# Designing a minibinder for a Ner winged helix-turn-helix protein

The target is a Ner winged helix-turn-helix DNA-binding domain-containing protein from Rhodobacterales.

Target sequence, possibly one domain of the protein: MQDLRERHLKTKYELQRAGSSFNEIARELGLSHSTVLSVSNSRSVSAKVQARIAEKIGVHPAEIWPERYPEYKGDPE

Starting minibinder: LSNEMIPMSDFEVEQWITTLETTISLLPPTTNPSDVDDLIELIEIYKKRRGKGRVPKWVTDMAEFLIKKLLN

Predicted starting complex, target first:
Amino acid sequence: MQDLRERHLKTKYELQRAGSSFNEIARELGLSHSTVLSVSNSRSVSAKVQARIAEKIGVHPAEIWPERYPEYKGDPE
Amino acid sequence: LSNEMIPMSDFEVEQWITTLETTISLLPPTTNPSDVDDLIELIEIYKKRRGKGRVPKWVTDMAEFLIKKLLN
Repeated sequence: MQDLRERHLKTKYELQRAGSSFNEIARELGLSHSTVLSVSNSRSVSAKVQARIAEKIGVHPAEIWPERYPEYKGDPE
Repeated sequence: LSNEMIPMSDFEVEQWITTLETTISLLPPTTNPSDVDDLIELIEIYKKRRGKGRVPKWVTDMAEFLIKKLLN
């Protein structure tokens, strides 16, 4: 399991590289910036926020939060 | 999105740590605290990679990005 702080930091960078930001996602979803940060830091769970972050980066949400999507990675392996 | 690992000797890891620490020391006090925190987090990641022989590419890419952003 990846360190949650490293995961948050990588997600922040990947959004920046994609030309986006947590602020942009918050504005698009009508949520506070701190709500979006809490989801990225795994302090709270929101499929809507996770999907939008993953969409901006261009991956499936399971590639960022695998513990939330165990069946996506062929878990019975 | 890349989870690519790049080869990096312990000497190179220590050079990155020193470079990031030096960057922090050069920043004006008005620097966005979030950016300073990110530099500190990158230093901790490099420290965890001591003895491993490789570092995730995104770590070095982000380090280069922040140095360029903050020292310009």

All structures and binding changes described here are computational predictions, not laboratory measurements.

## Step 1: isoleucine 40 to lysine

The first substitution is isoleucine 40 to lysine, in the binder's second helix. Ile40 makes no consistent contact with the target.

Predicted binding is stronger, so this variant becomes the parent, the best design so far and the basis for further substitutions. Lys40 has no steady partner either, and the binder's Asn3 loses a hydrogen bond to target Lys10. Lysine may suit a position facing water, but the contacts do not explain the gain.

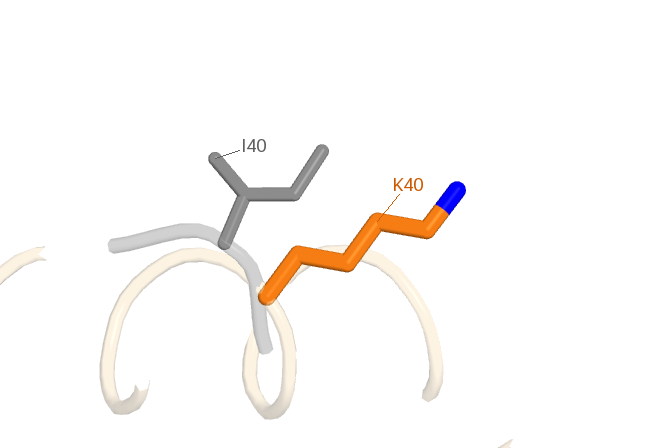
Isoleucine 40 to lysine, with the old side chain in gray and the new in orange; target residues, blue in these close-ups, are too distant to appear here. In every panel, a dashed line is a polar contact in that particular model; the text follows the consensus of the predictions, so the two can differ.

## Step 2: glutamate 41 to aspartate

The binder's neighboring Glu41 forms a salt bridge with target Arg5 and rests against target Leu9. Changing it to aspartate keeps the charge and shortens the side chain by a carbon.

Predicted affinity falls, and Glu41 stays. Asp41 retains both the salt bridge and the Leu9 contact, so the difference may be geometric, with the longer glutamate reaching the same partners more comfortably.

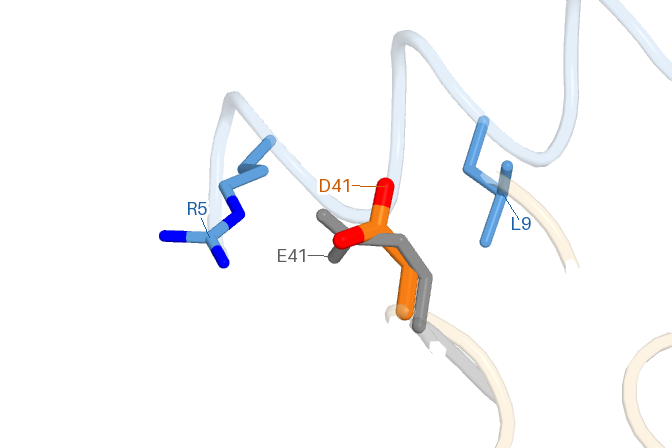
Glutamate 41 to aspartate, with target Arg5 and Leu9.

## Step 3: tryptophan 58 to tyrosine

In the binder's third helix, Trp58 lies against target Glu6, Leu9 and Lys10. Tyrosine replaces it with a smaller aromatic ring bearing a hydroxyl.

The variant is predicted to bind worse and is set aside. Tyr58 touches target Leu9, Lys10 and Tyr13 and hydrogen bonds to the backbone of Glu6. That bond may not repay the cost of taking a hydroxyl out of water.

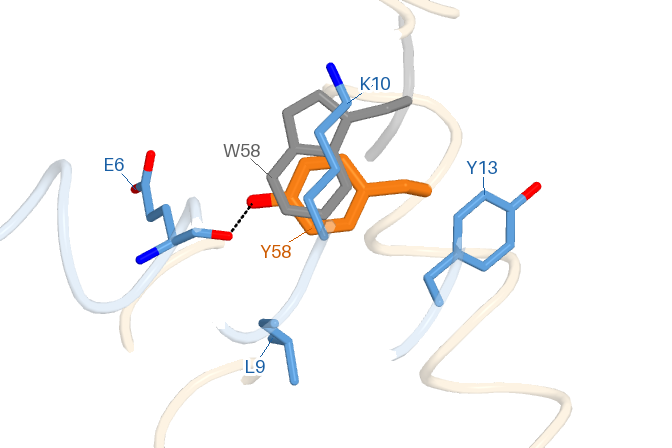
Tryptophan 58 to tyrosine, with target Glu6, Leu9, Lys10 and Tyr13.

## Step 4: tryptophan 58 to phenylalanine

This step changes tryptophan 58 to phenylalanine, offering a plain hydrocarbon ring to the same target patch of Glu6, Leu9 and Lys10.

Predicted binding is about the same, and the parent keeps Trp58. Phe58 covers the same residues, suggesting that a nonpolar aromatic face is enough here and that tyrosine's drawback is its hydroxyl.

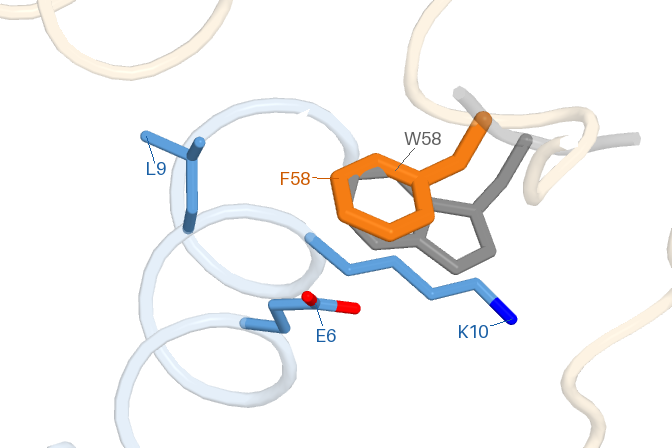
Tryptophan 58 to phenylalanine, with target Glu6, Leu9 and Lys10.

## Step 5: aspartate 38 to threonine

Back in the binder's second helix, Asp38 sits against target Leu9 and Lys12, forming a salt bridge with the lysine. Its replacement, threonine, is neutral and branches next to the backbone.

Predicted affinity falls sharply, so the substitution is dropped. Thr38 hydrogen bonds to Lys12, but neither it nor the binder's Leu42 now contacts Leu9. Threonine's branch, often awkward in a helix, may disturb how the surfaces meet.

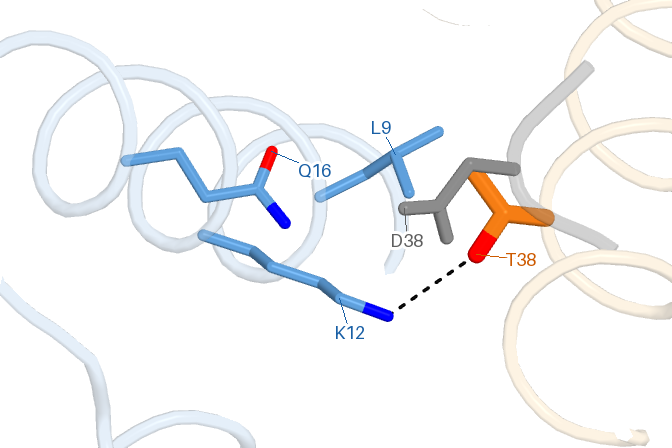
Aspartate 38 to threonine, with target Leu9, Lys12 and Gln16.

## Step 6: tryptophan 58 to lysine

Changing the binder's tryptophan 58 to lysine puts a flexible, positively charged chain where the ring meets target Glu6, Leu9 and Lys10.

Predicted binding is far weaker, and Trp58 remains. The complex cannot be modelled with confidence, so there are no reliable new contacts to read. Plausibly, it is costly to remove the aromatic face while placing a positive charge near Leu9 and Lys10.

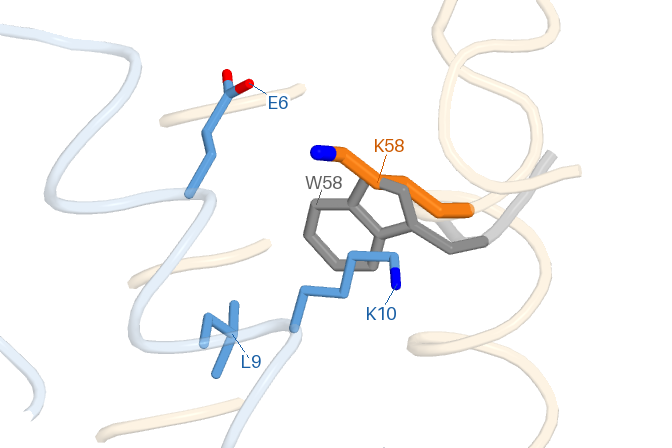
Tryptophan 58 to lysine, with target Glu6, Leu9 and Lys10.

## Step 7: aspartate 38 to serine

Here the binder's aspartate 38 changes to serine. A small, neutral side chain replaces the one that touches target Leu9 and pairs with the charge of target Lys12.

The substitution is predicted to boost binding, and Ser38 joins Lys40 in the parent. Serine hydrogen bonds to Lys12, and further hydrogen bonds appear: a backbone-mediated one between binder Ser34 and Lys12, one from binder Asp35 to target Gln16, and one from binder Lys48 to target Gln2. The salt bridge thus seems dispensable. Lacking threonine's methyl group, serine may let the helix settle where its neighbors can engage.

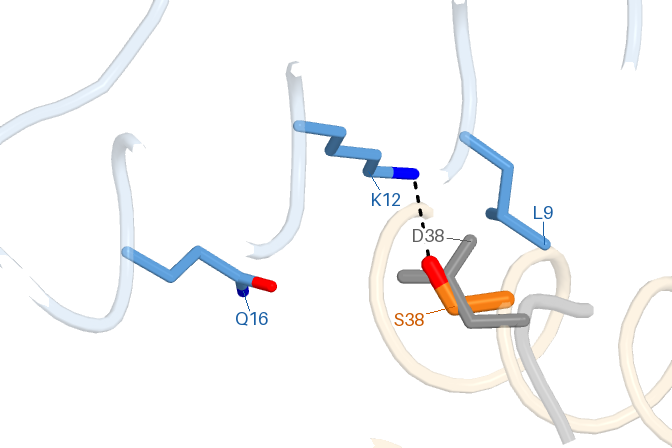
Aspartate 38 to serine, with target Leu9, Lys12 and Gln16.

## Step 8: isoleucine 45 to lysine

Farther along the binder's second helix, Ile45 leans on target Glu6. Substituting lysine puts a positive charge beside that acidic residue.

The variant is predicted to bind much worse, and the parent is unchanged. Lys45 does form a salt bridge with Glu6, and it lies against both Glu6 and target Leu9, while binder Lys48 loses its bond to target Gln2. The new charge pair is apparently a poor trade for isoleucine's compact, nonpolar bulk.

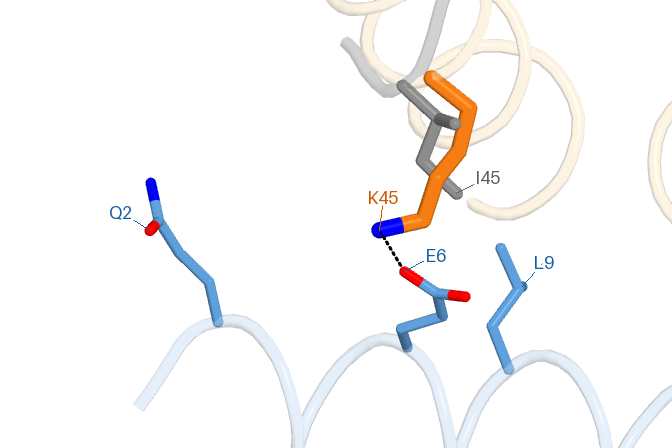
Isoleucine 45 to lysine, with target Gln2, Glu6 and Leu9.

## Step 9: methionine 62 to leucine

Met62, in the binder's third helix, contacts target Leu9 and Tyr13. Leucine is similarly hydrophobic, but shorter and branched.

Predicted affinity falls steeply, so Met62 is retained. Leu62 touches the same residues, and the bond between binder Lys48 and target Gln2 disappears. These changes hardly explain so large a drop, though leucine may lack the reach or shape to fill this site well.

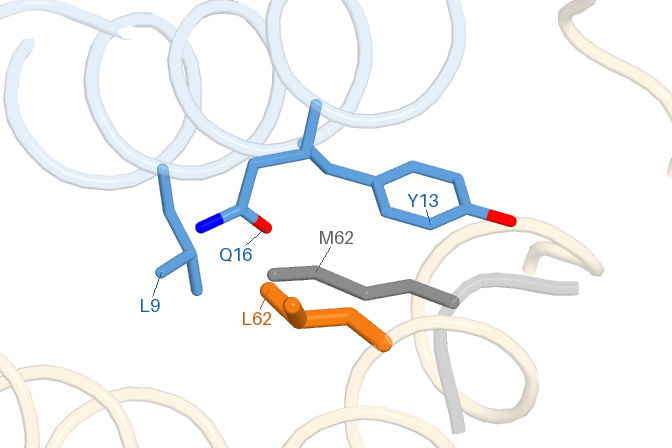
Methionine 62 to leucine, with target Leu9, Tyr13 and Gln16.

## Step 10: leucine 42 to tyrosine

Leu42, in the binder's second helix, makes a hydrophobic contact with target Leu9. Tyrosine brings a larger, rigid side chain with a polar tip.

This is predicted to diminish binding greatly and is not carried forward. No reliable bound arrangement emerges. Since binder residues 41, 58 and 62 also gather around Leu9, there may be too little room for the ring.

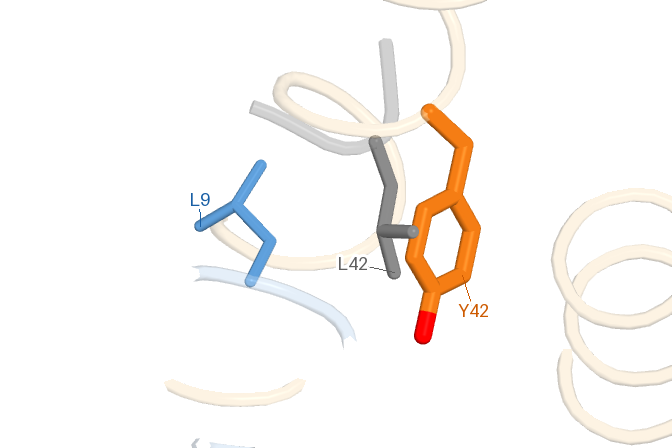
Leucine 42 to tyrosine, with target Leu9.

## Step 11: aspartate 35 to histidine

Early in the binder's second helix, Asp35 hydrogen bonds to target Gln16. The change to histidine exchanges its small acidic group for a polar ring.

Predicted binding is much weaker, and the parent keeps Asp35. His35 only grazes target Lys12 and Gln16, and binder Lys48 lets go of target Gln2. Histidine can form hydrogen bonds, but its ring probably cannot reproduce aspartate's approach to Gln16.

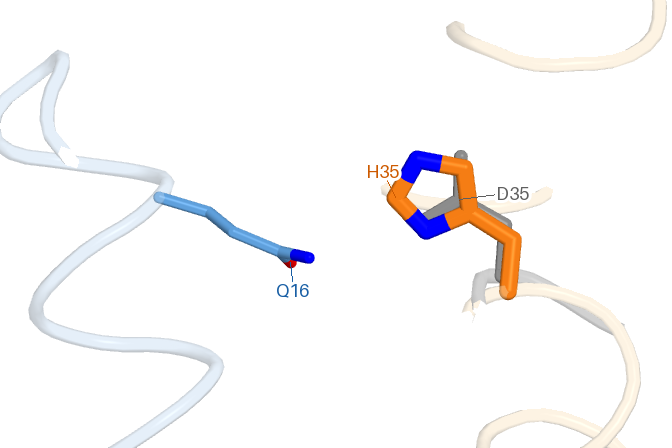
Aspartate 35 to histidine, with target Gln16.

## Step 12: lysine 48 to glutamate

In the parent's second helix, Lys48 has a hydrogen bond to target Gln2 and a salt bridge with target Glu6. Substituting glutamate reverses its charge.

Predicted affinity is essentially unchanged, and Lys48 stays. Glu48 finds a salt bridge with target Arg5 while sitting close to the negative charge of Glu6. With both charges available on this part of the target, the gains and losses may roughly cancel.

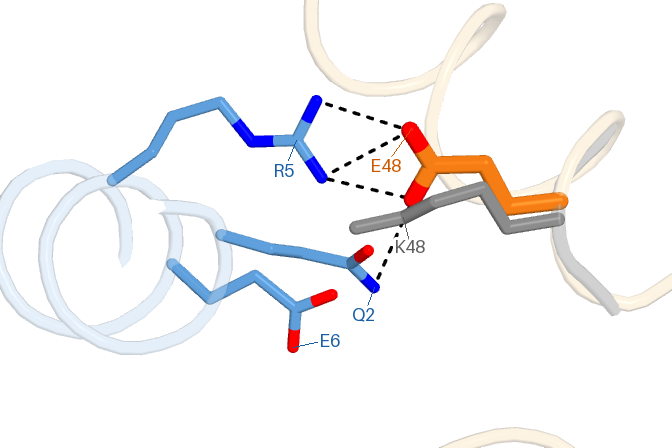
Lysine 48 to glutamate, with target Gln2, Arg5 and Glu6.

## Step 13: serine 38 to glutamine

The binder's Ser38 hydrogen bonds to target Lys12. Changing it to glutamine keeps the position neutral and polar while lengthening the side chain.

The result is predicted to bind far worse, so serine remains. Gln38 lies against target Leu9 and Lys12 and hydrogen bonds to target Gln16. In the binder's opening loop, Leu1 gains a contact with target Glu14, and Asn3 a bond to target Lys10. However, the hydrogen bonds that binder Ser34, Asp35 and Lys48 gained in step 7 all vanish. The longer side chain likely pushes the helix out of its favorable position.

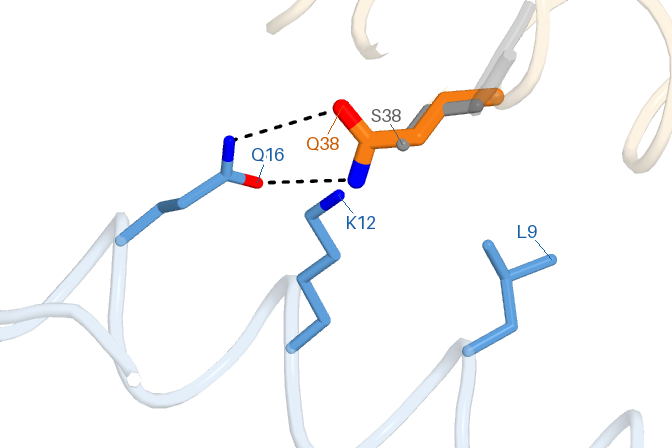
Serine 38 to glutamine, with target Leu9, Lys12 and Gln16.

## Step 14: aspartate 35 to leucine

This step changes the binder's aspartate 35 to leucine, replacing a hydrogen bond partner of target Gln16 with a nonpolar side chain of similar shape.

Predicted affinity falls a long way, and the variant is discarded. Leu35 makes only glancing contact with Gln16, and its side chain cannot hydrogen bond. Together with the histidine result, this suggests that the position needs a well-placed hydrogen bond acceptor, perhaps helped by a negative charge.

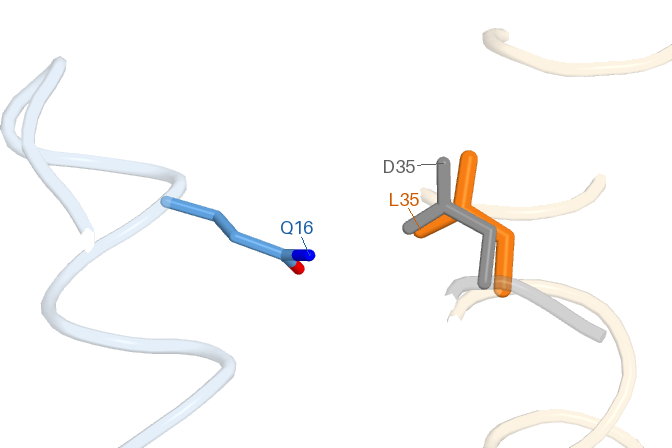
Aspartate 35 to leucine, with target Gln16.

## Step 15: isoleucine 45 to histidine

The binder's Ile45, which rests on target Glu6, is changed to histidine, a flatter and more polar residue.

Predicted binding is far weaker, leaving Ile45 in place. His45 still touches Glu6, so the contacts alone give no explanation. As with lysine, the loss may come from giving up a branched hydrocarbon that fits against the carbon stem of the glutamate.

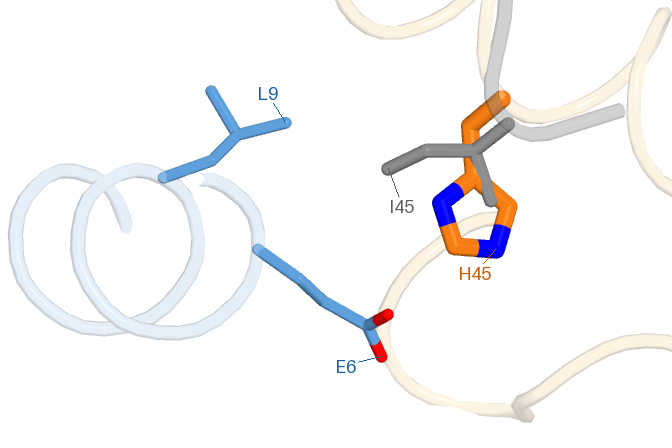
Isoleucine 45 to histidine, with target Glu6 and Leu9.

## Step 16: methionine 62 to tyrosine

Changing the binder's methionine 62 to tyrosine places a hydroxyl-tipped ring where a flexible chain meets target Leu9 and Tyr13.

Predicted affinity rises, and Tyr62 enters the parent. It keeps those contacts and extends to target Gln16, both lying against it and hydrogen bonding to it. That extra reach, which leucine lacks, is a likely source of the gain. The bond from binder Lys48 to target Gln2 is lost here too, so its loss probably does not account for the earlier drops.

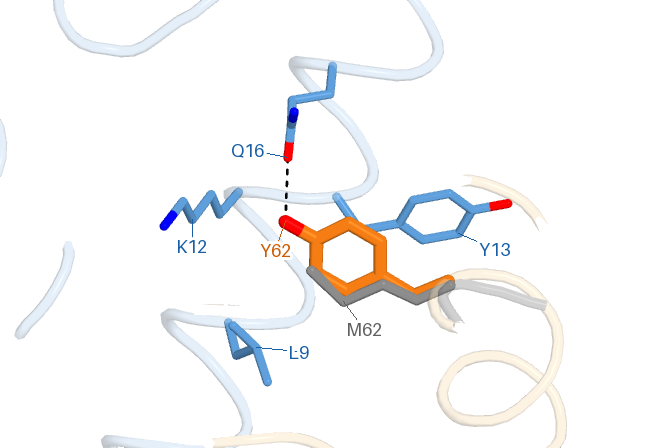
Methionine 62 to tyrosine, with target Leu9, Lys12, Tyr13 and Gln16.

## Step 17: arginine 54 to lysine

Arg54 sits in the binder's second strand and has no lasting contact with the target. Substituting lysine preserves its positive charge.

Predicted binding holds about level, and the parent keeps Arg54. Lys54 also lacks a steady target partner, consistent with a mild change outside the interface.

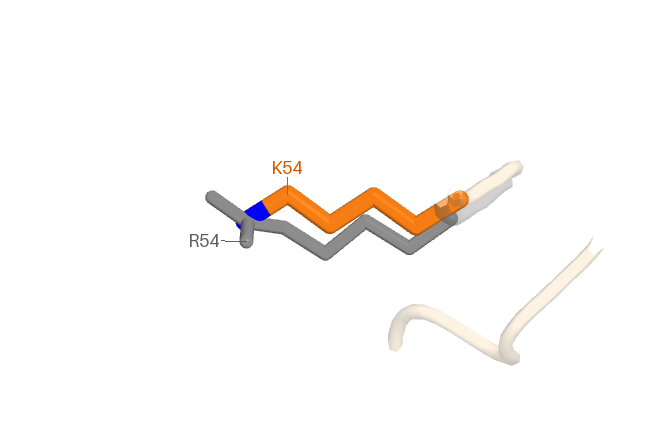
Arginine 54 to lysine, with no target residue near enough to be shown.

## The final design

The best design combines isoleucine 40 to lysine, aspartate 38 to serine and methionine 62 to tyrosine. It is predicted to bind far better than the starting design, and its interface is modelled with confidence.

Final sequence: LSNEMIPMSDFEVEQWITTLETTISLLPPTTNPSDVDSLKELIEIYKKRRGKGRVPKWVTDYAEFLIKKLLN

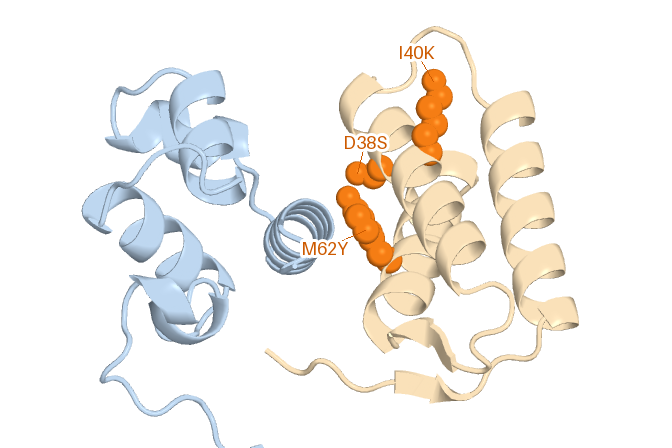
The final complex, with the target in pale blue, the binder in pale orange and the side chains that differ from the start as orange spheres.

## What this target wants from a binder

The predictions favor a binder whose second and third helices cover the target's helical face from Arg5 to Arg17, with nonpolar packing centered on target Leu9 and Tyr13. On the binder, that means leucine at 42, isoleucine at 45, and tryptophan or phenylalanine at 58. Position 62 does best with tyrosine, which combines packing with a hydrogen bond to target Gln16. Binder Asp61 and Phe65 also lie against Tyr13, though neither is varied here.

Around this core, the predictions favor polar side chains of a suitable length. A small serine at binder position 38 bonds to target Lys12, aspartate at 35 bonds to target Gln16, and glutamate at 41 pairs with target Arg5. Binder position 48 accepts lysine or glutamate, and 54 accepts arginine or lysine. Lysine is preferred to isoleucine at 40, for reasons the contacts do not reveal.

The predictions disfavor polar replacements at 45, lysine or tyrosine at 58, tyrosine's bulk at 42 and the shorter leucine at 62. They also argue against threonine or glutamine at 38, histidine or leucine at 35, and a shortened acid at 41. On this surface, a new salt bridge or hydrogen bond appears to help predicted binding only when the side chain that makes it also fits its surroundings.